# Side-chain swaps in a minibinder for a YopX domain protein

The target is a bacterial YopX protein domain-containing protein.

Target sequence: MLKSKKYDNKYWESEKGETIEFGNGQFMRCYDKAGKLQFGKKFKDKNTGEDVYQVKYVLDRKELFSSDEAPSYLRGTINDWEEMLEGERDDD

Starting binder sequence: QSLYETIRKLEDFLREFFADYRRARKSGRGEERERDLRFFMRVLRLYAGDDGDKGFLERVRAIRQ

Predicted starting complex, target first:
């Protein structure tokens, strides 16, 4: 067993993350090989007019799964918020 | 900064997202913000879930379409 089919040996090269922008000015940036999920806010630089992505928090998948509790805590939080969203829709 | 502290701050991001969703719903833009919020939560669920055979980013792209 010499190689895994899951990942190539080019992973540390300039990994191209995917930035997901939301209409409220928040963003996520996903890095598969690094196992990073960044969260932040996008704003426009007053002096240059360029978009600036300010990373506020980073989740590291390796760190997350090194804890026995954190993955299920996060999943429980997501479940709670999904339930809350369904309740909000019902109040139309 | 600890992992749990980061997760708690992520909950603050979600709370702000919900507040924005509620405002957008009142102004007739709720549908777009709901899609954003569901996508946000779905990405987090994939991130916290079992890896499977595909990479995380491939799975994110699949749900975006």
């Amino acid at each position: 067993m010499l190689k895994s089919k899951k990942y190539d040996n080019k992973y540390w090269e300039s990994e191209k993350g995917e930035t997901i922008e939301f209409g409220n000015g928040q963003f996520m940036r996903c890095y598969d090989k690094a196992g990073k999920l960044q969260f932040g806010k996008k704003f426009k630089d007053k002096n240059t007019g360029e978009d600036v992505y300010q990373v506020k928090y980073v989740l590291d998948r390796k760190e997350l799964f090194s804890s026995d509790e954190a993955p299920s805590y996060l999943r429980g939080t997501i479940n709670d918020w999904e339930e809350m969203l369904e309740g909000e829709r019902d109040d139309d | 900064q600890s992992l749990y502290e980061t997760i708690r701050k992520l909950e603050d991001f979600l709370r702000e997202f919900f507040a924005d969703y509620r405002r957008a719903r009142k102004s007739g833009r709720g549908e777009e913000r709901e899609r954003d919020l569901r996508f946000f939560m779905r990405v987090l669920r994939l991130y916290a879930g079992d890896d499977g055979d595909k990479g995380f980013l491939e799975r994110v792209r699949a749900i975006r379409q």

Every structure and every effect on binding described here is computed, not measured.

## Helix 1 and the facing side of helix 2

Could Asp20Thr give the binder a tighter hold on the target? Asp20, in binder helix 1, rests against target Asn24.

Result: No, the predicted hold stays similar. Thr20 keeps the contact and adds a hydrogen bond to Asn24, which may be worth little where water can do the same job. The starting design remains the reference, the best design so far.

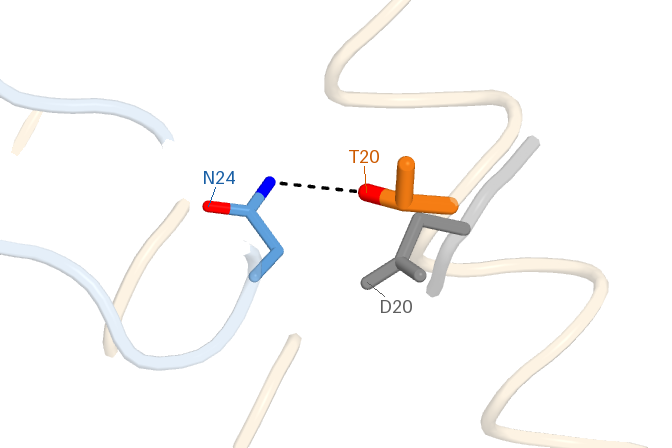
Asp20Thr beside target Asn24, with the old side chain gray, the new one orange and the target residue blue. Only one of the repeated predictions is pictured each time, with dashes for its possible hydrogen bonds; the text counts only contacts that most of the models share.

Does Leu3Val/Asp50Pro reduce binding to the target? Leu3, in helix 1, touches target Glu63, Leu64 and Ala70, while Asp50, in a loop, has no lasting contact.

Result: No, it increases predicted binding, and this variant becomes the reference. Val3 keeps the same partners, and the Pro50 backbone hydrogen-bonds to target Arg61, which binder Asp53 now touches too. Proline may steady the loop, but neither swap is tested alone.

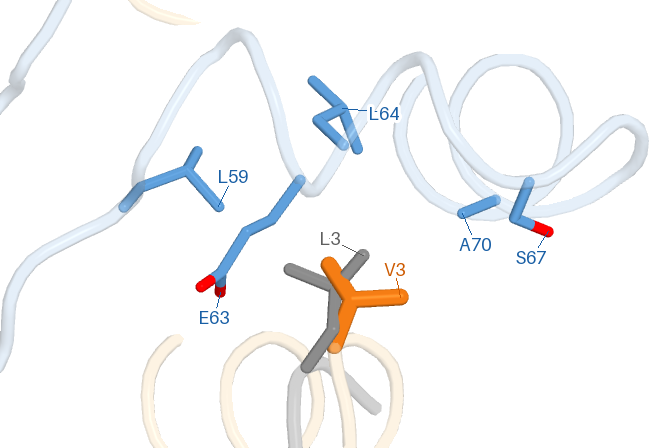
Leu3Val near target Glu63, Leu64 and Ala70.

What's Phe40Val likely to do to binding? Phe40, in helix 2, lies on a hydrophobic patch of target Phe22, Met28 and Phe39.

Result: Likely nothing, by the prediction. Val40 reaches only Phe22, but the binder's own Phe39 picks up target Met28, so neighbors may compensate for the missing ring. The reference stands.

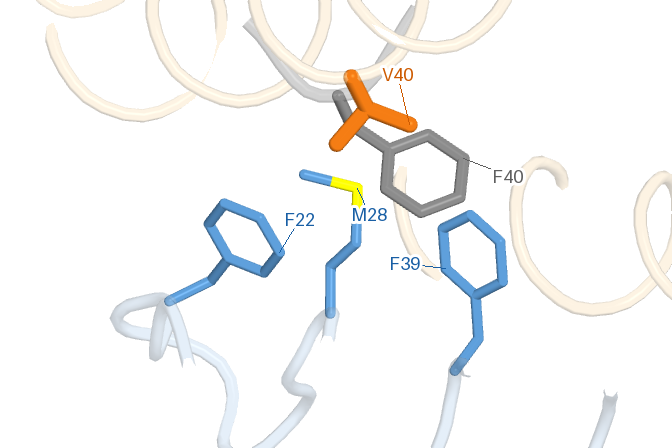
Phe40Val facing target Phe22, Met28 and Phe39.

If we make Phe17Tyr/Asp36Met, do we lose affinity? Phe17, in helix 1, touches target Phe22, Asn24 and Gln26. Asp36, in helix 2, touches target Phe22 and hydrogen-bonds to the backbone of target Gly23.

Result: No, predicted affinity is kept. Both positions retain their packing, with Tyr17 adding a hydrogen bond to the Phe22 backbone and Met36 giving up the one to Gly23. The changes may cancel, or both may matter little. Neither is carried forward.

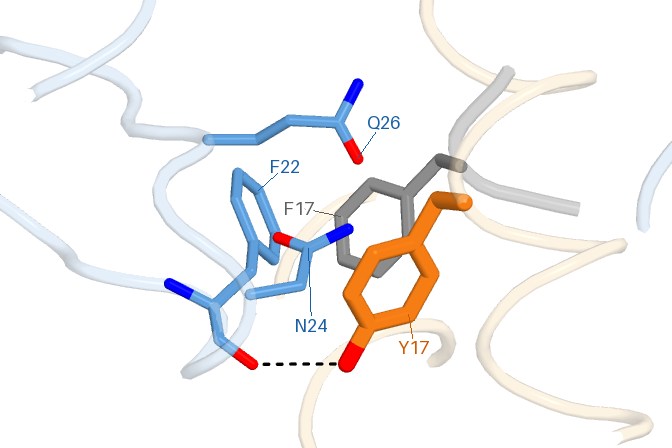
Phe17Tyr with target Phe22, Asn24 and Gln26.

Does Arg22Lys make this a better binder? Arg22, in helix 1, lies against target Glu88 and forms a salt bridge with it.

Result: No, it is predicted to be no different. Lys22 still touches Glu88 but forms no salt bridge, suggesting that this pairing contributes little. Arg22 stays.

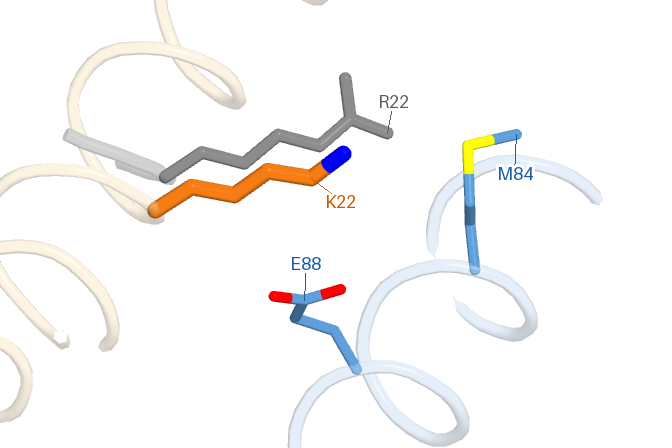
Arg22Lys near target Met84 and Glu88.

Could Phe40Tyr tighten the binder's hold? Phe40 sits against target Phe22, Met28 and Phe39.

Result: No, the modelled hold stays similar. Tyr40 covers the same residues, and its hydroxyl finds no hydrogen-bond partner on the target. Since valine is also tolerated, the position appears permissive. The reference keeps Phe40.

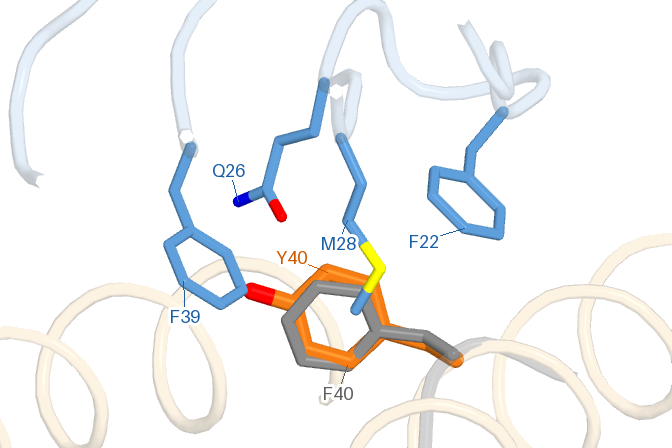
Phe40Tyr among target Phe22, Gln26, Met28 and Phe39.

Does Leu14Arg reduce binding to the target? Leu14, midway along helix 1, leans on target Trp81.

Result: No, it increases predicted binding, and Arg14 joins the reference. It touches both Trp81 and Met84 on a target helix, while binder Glu11 trades its hydrogen bond to target Thr77 for one to Trp81. Arginine's longer reach may explain the gain, and its flat, charged tip generally suits an aromatic neighbor.

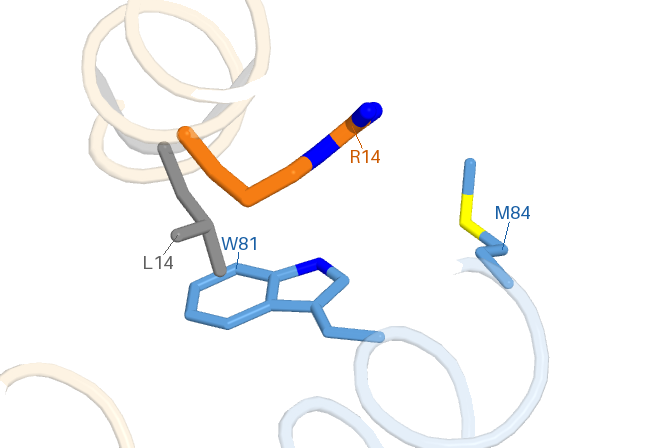
Leu14Arg beside target Trp81 and Met84.

## The ends of the helices and the patch around target Phe22

What's Gly49Ser likely to do to binding? Gly49, in the loop after helix 2, only grazes target Arg61 and Phe65.

Result: Likely nothing, as computed. Ser49 hydrogen-bonds to target Arg61 through its backbone, so the added side chain seems to offer little of its own. Gly49 stays.

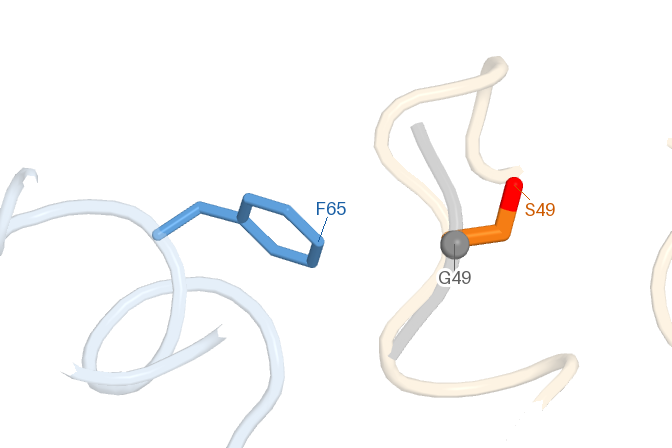
Gly49Ser near target Phe65.

If we make Arg25Asn, do we lose affinity? Arg25, late in helix 1, hydrogen-bonds to the backbone of target Glu88 and forms a salt bridge with target Asp92.

Result: No, affinity is expected to be kept. The shorter Asn25 has no stable contact with the target, so these probably exposed polar links appear dispensable. The reference is unchanged.

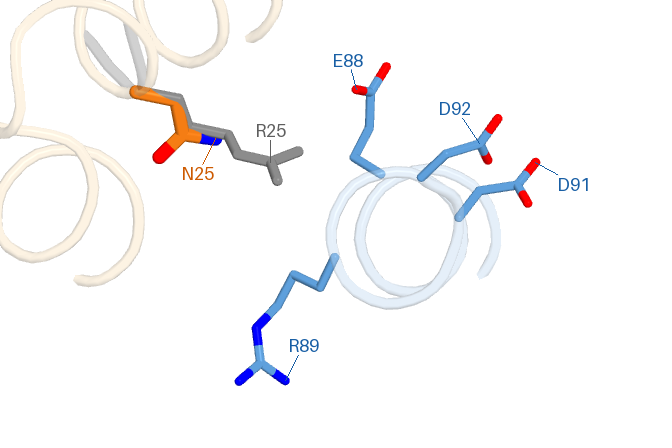
Arg25Asn with target Glu88, Arg89, Asp91 and Asp92.

Does Phe17Leu make this a better binder? In the current reference, Phe17 touches target Phe22 and Asn24.

Result: No, predicted binding is no different. Leu17 still meets Phe22, and its backbone hydrogen-bonds to target Gln26. A hydrophobic side chain without a ring seems sufficient here. Phe17 remains.

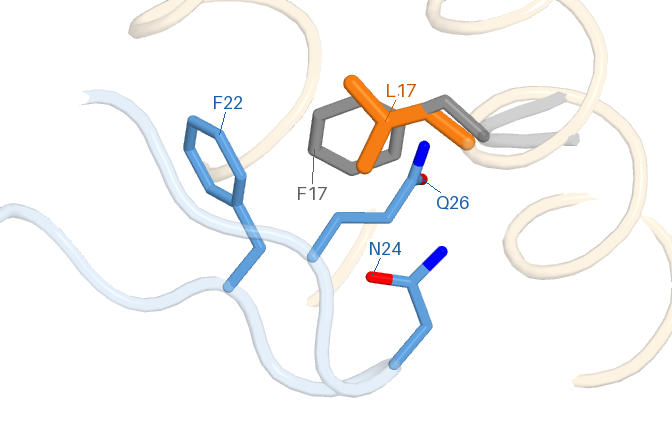
Phe17Leu facing target Phe22, Asn24 and Gln26.

Could Tyr47Gln give the binder a tighter hold? Tyr47, late in helix 2, lies against target Leu37, Leu59 and Arg61 and hydrogen-bonds to their backbones and that of target Gly35.

Result: No, the computed hold stays similar. Gln47 still touches Leu37 and Leu59 and bonds to the Leu59 backbone, and a bond from its own backbone to target Arg61 persists. Those contacts may be enough. Tyr47 is retained.

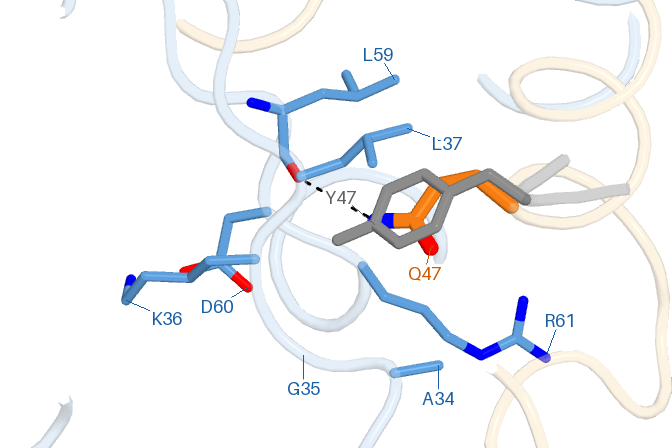
Tyr47Gln among target Gly35, Leu37, Leu59 and Arg61.

Does Phe17Asn reduce binding to the target? The Phe17 ring rests on target Phe22 and Asn24.

Result: Yes, it reduces predicted binding, and the swap is dropped. Asn17 hydrogen-bonds to target Asn24 and Gln26 but no longer touches Phe22. Tyrosine and leucine both keep that contact, suggesting that the new polar bonds cannot repay the lost hydrophobic packing.

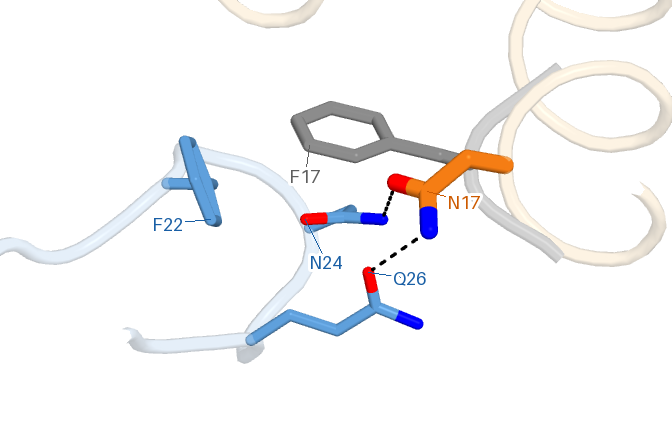
Phe17Asn beside target Phe22, Asn24 and Gln26.

What's Arg33Lys likely to do to binding? Arg33, early in helix 2, touches target Gly23 and hydrogen-bonds to its backbone.

Result: Likely nothing, according to the prediction. Lys33 loses the packing but keeps the hydrogen bond, so either long, positive donor seems to serve this target loop. Arg33 stays.

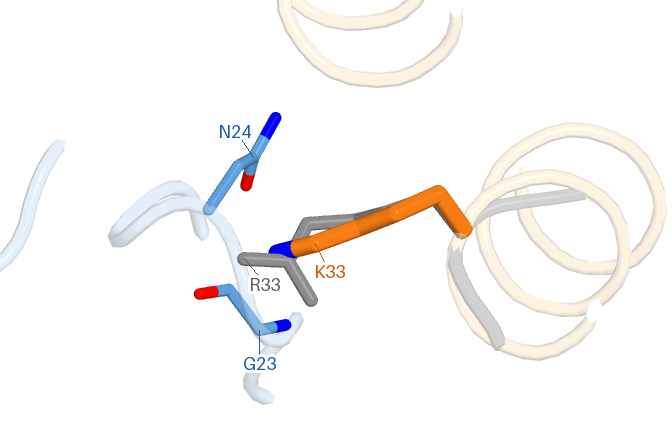
Arg33Lys near target Gly23 and Asn24.

If we make Glu34Arg, do we lose affinity? Glu34, in helix 2, lies against target Arg89 in a salt bridge.

Result: No, modelled affinity is kept. Arg34 pairs with target Glu86 instead, and both touches target Leu85 and bonds to its backbone. It also sits near the like charge of Arg89, which may offset those gains. The reference keeps Glu34.

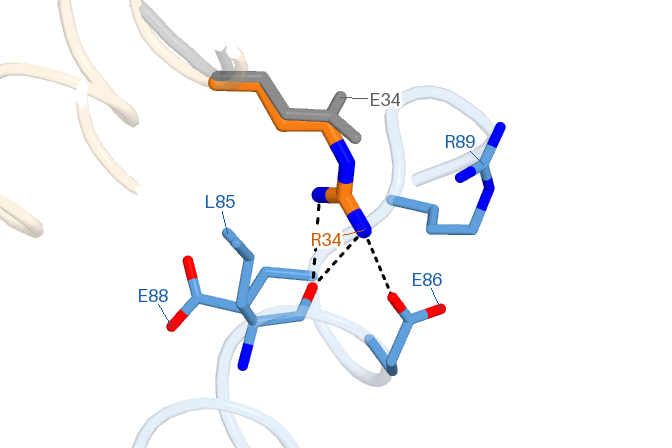
Glu34Arg with target Leu85, Glu86, Glu88 and Arg89.

Does Phe17Trp/Gly52Tyr make this a better binder? Phe17 touches target Phe22 and Asn24, while Gly52, in a loop, just brushes target Arg61.

Result: No, it is predicted to be a worse one, and both swaps are discarded. Trp17 keeps its partners and adds packing and a hydrogen bond with target Gln26, and Tyr52 touches and hydrogen-bonds to target Arg61. These contacts do not explain the decline. Tryptophan's bulk or the loss of a flexible glycine could be responsible, but this variant cannot separate them.

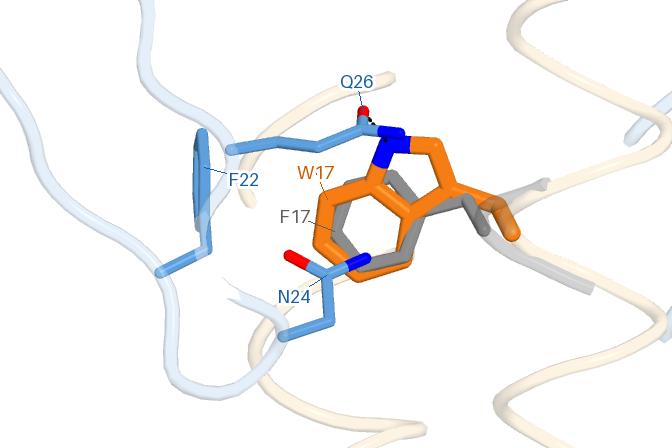
Phe17Trp against target Phe22, Asn24 and Gln26.

## Along the target's strands

Could Lys9Met give the binder a tighter hold? Lys9, in helix 1, lies along target Tyr57.

Result: No, the predicted hold stays similar. Met9 makes the same contact, which suggests that it depends on the side chain's nonpolar length more than on charge. Lys9 stays.

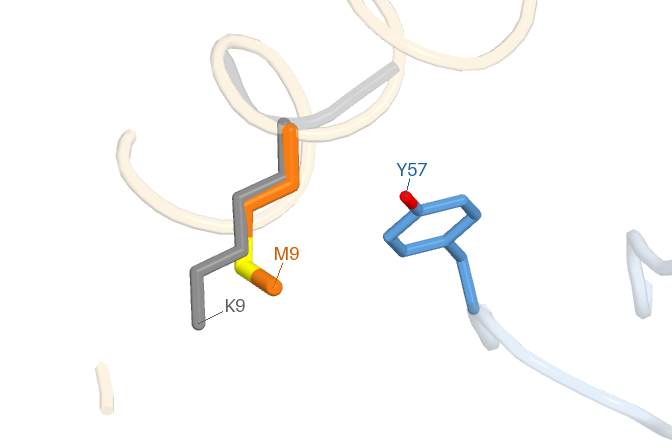
Lys9Met beside target Tyr57.

Does Arg61His reduce binding to the target? The binder's own Arg61, in helix 3, makes only glancing contact with target Glu18.

Result: No, binding is predicted to hold. His61 touches Glu18 and hydrogen-bonds to it, perhaps merely replacing a loose charge attraction with a polar contact of similar worth. The reference stands.

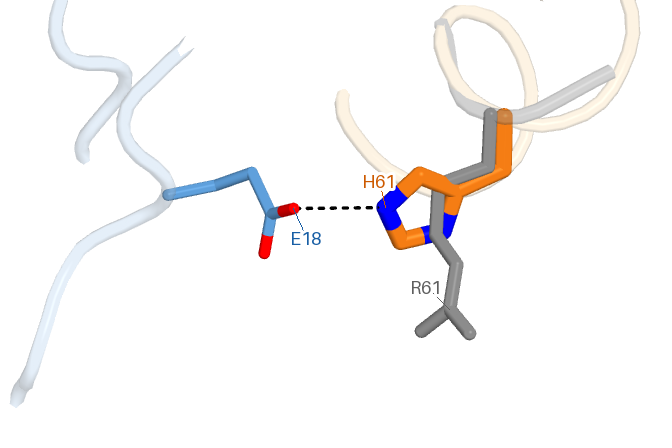
Binder Arg61His near target Glu18.

What's Phe13Ser likely to do to binding? Phe13, in helix 1, covers target Gln26, Phe39 and Gly40, and its backbone hydrogen-bonds to Gln26.

Result: Likely nothing, as modelled. Ser13 loses the ring's packing but keeps the backbone bond and adds side-chain hydrogen bonds to target Gln26 and Tyr57, which may compensate. Phe13 is retained.

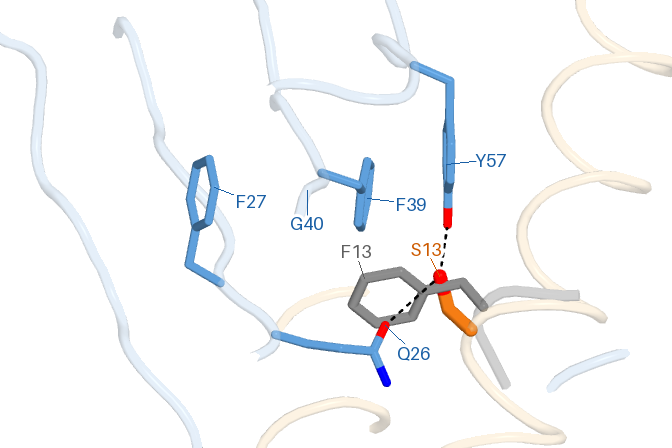
Phe13Ser among target Gln26, Phe39, Gly40 and Tyr57.

If we make Phe39Ile, do we lose affinity? The binder's Phe39, in helix 2, rests on target Ile20.

Result: No, we gain predicted affinity, and the variant becomes the reference. Ile39 still touches Ile20, while binder Leu57 leaves target Glu18 and gains target Lys16, Gly17 and Tyr31. The direct contact does not explain the gain, though the smaller side chain may let helix 3 settle better against the strands.

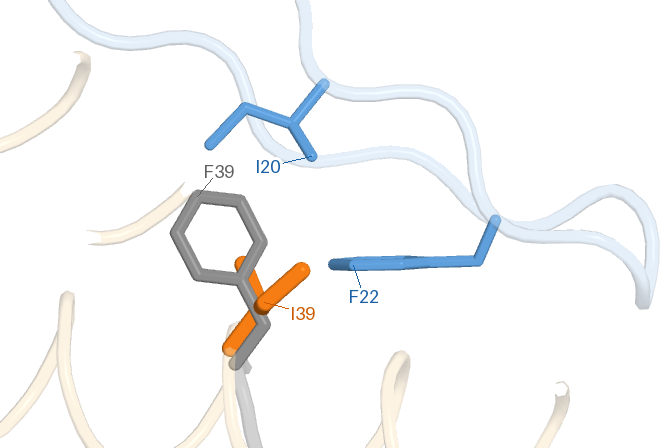
Binder Phe39Ile beside target Ile20 and Phe22.

## The whole interface

The best design overall carries Leu3Val/Leu14Arg/Phe39Ile/Asp50Pro. It is predicted to bind far better than the start, and its interface is modelled with confidence.

Final binder sequence: QSVYETIRKLEDFRREFFADYRRARKSGRGEERERDLRIFMRVLRLYAGPDGDKGFLERVRAIRQ

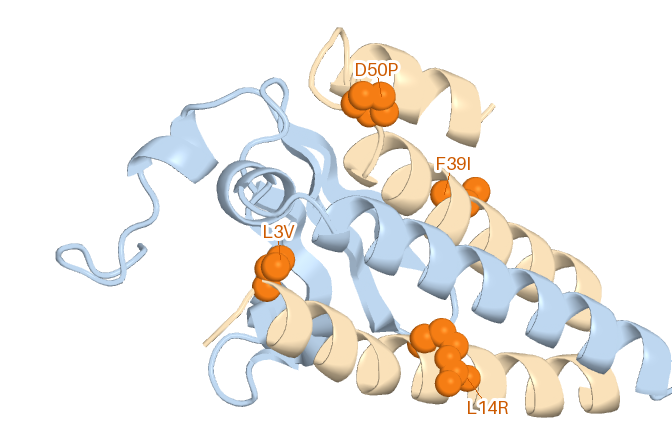
The final complex, with the target pale blue, the binder pale orange and the side chains that differ from the start as orange spheres.

What does this target want from a binder? The predictions favor a broad hydrophobic face bordered by polar contacts. Binder Leu10, Phe13, Phe17, Ile39, Phe40, Val43, Tyr47 and Leu57 cover the target's strands, while binder Ile7, Phe18, Met41 and Leu44 meet its helical surface. Many of these positions are never swapped, so their importance is inferred from contacts alone.

The clearest preferences are for a long arginine at binder position 14, against target Trp81 and Met84, and a compact isoleucine at 39, against target Ile20. Binder Val3 and Pro50 are favored as a pair, with the loop backbone engaging target Arg61. Binder position 17 appears to need a hydrophobic side chain, such as phenylalanine or leucine, that reaches target Phe22.

The predictions leave room for a smaller hydrophobic residue or tyrosine at binder position 40, and for hydrogen-bonding replacements at 13 and 47, each tested separately. They are also indifferent to the swaps tried at 9, 20, 22, 25, 33, 34, 49 and 61. They argue against a small polar residue such as asparagine at 17, against combining Trp17 with Tyr52, and against assuming that an extra hydrogen bond means a tighter hold.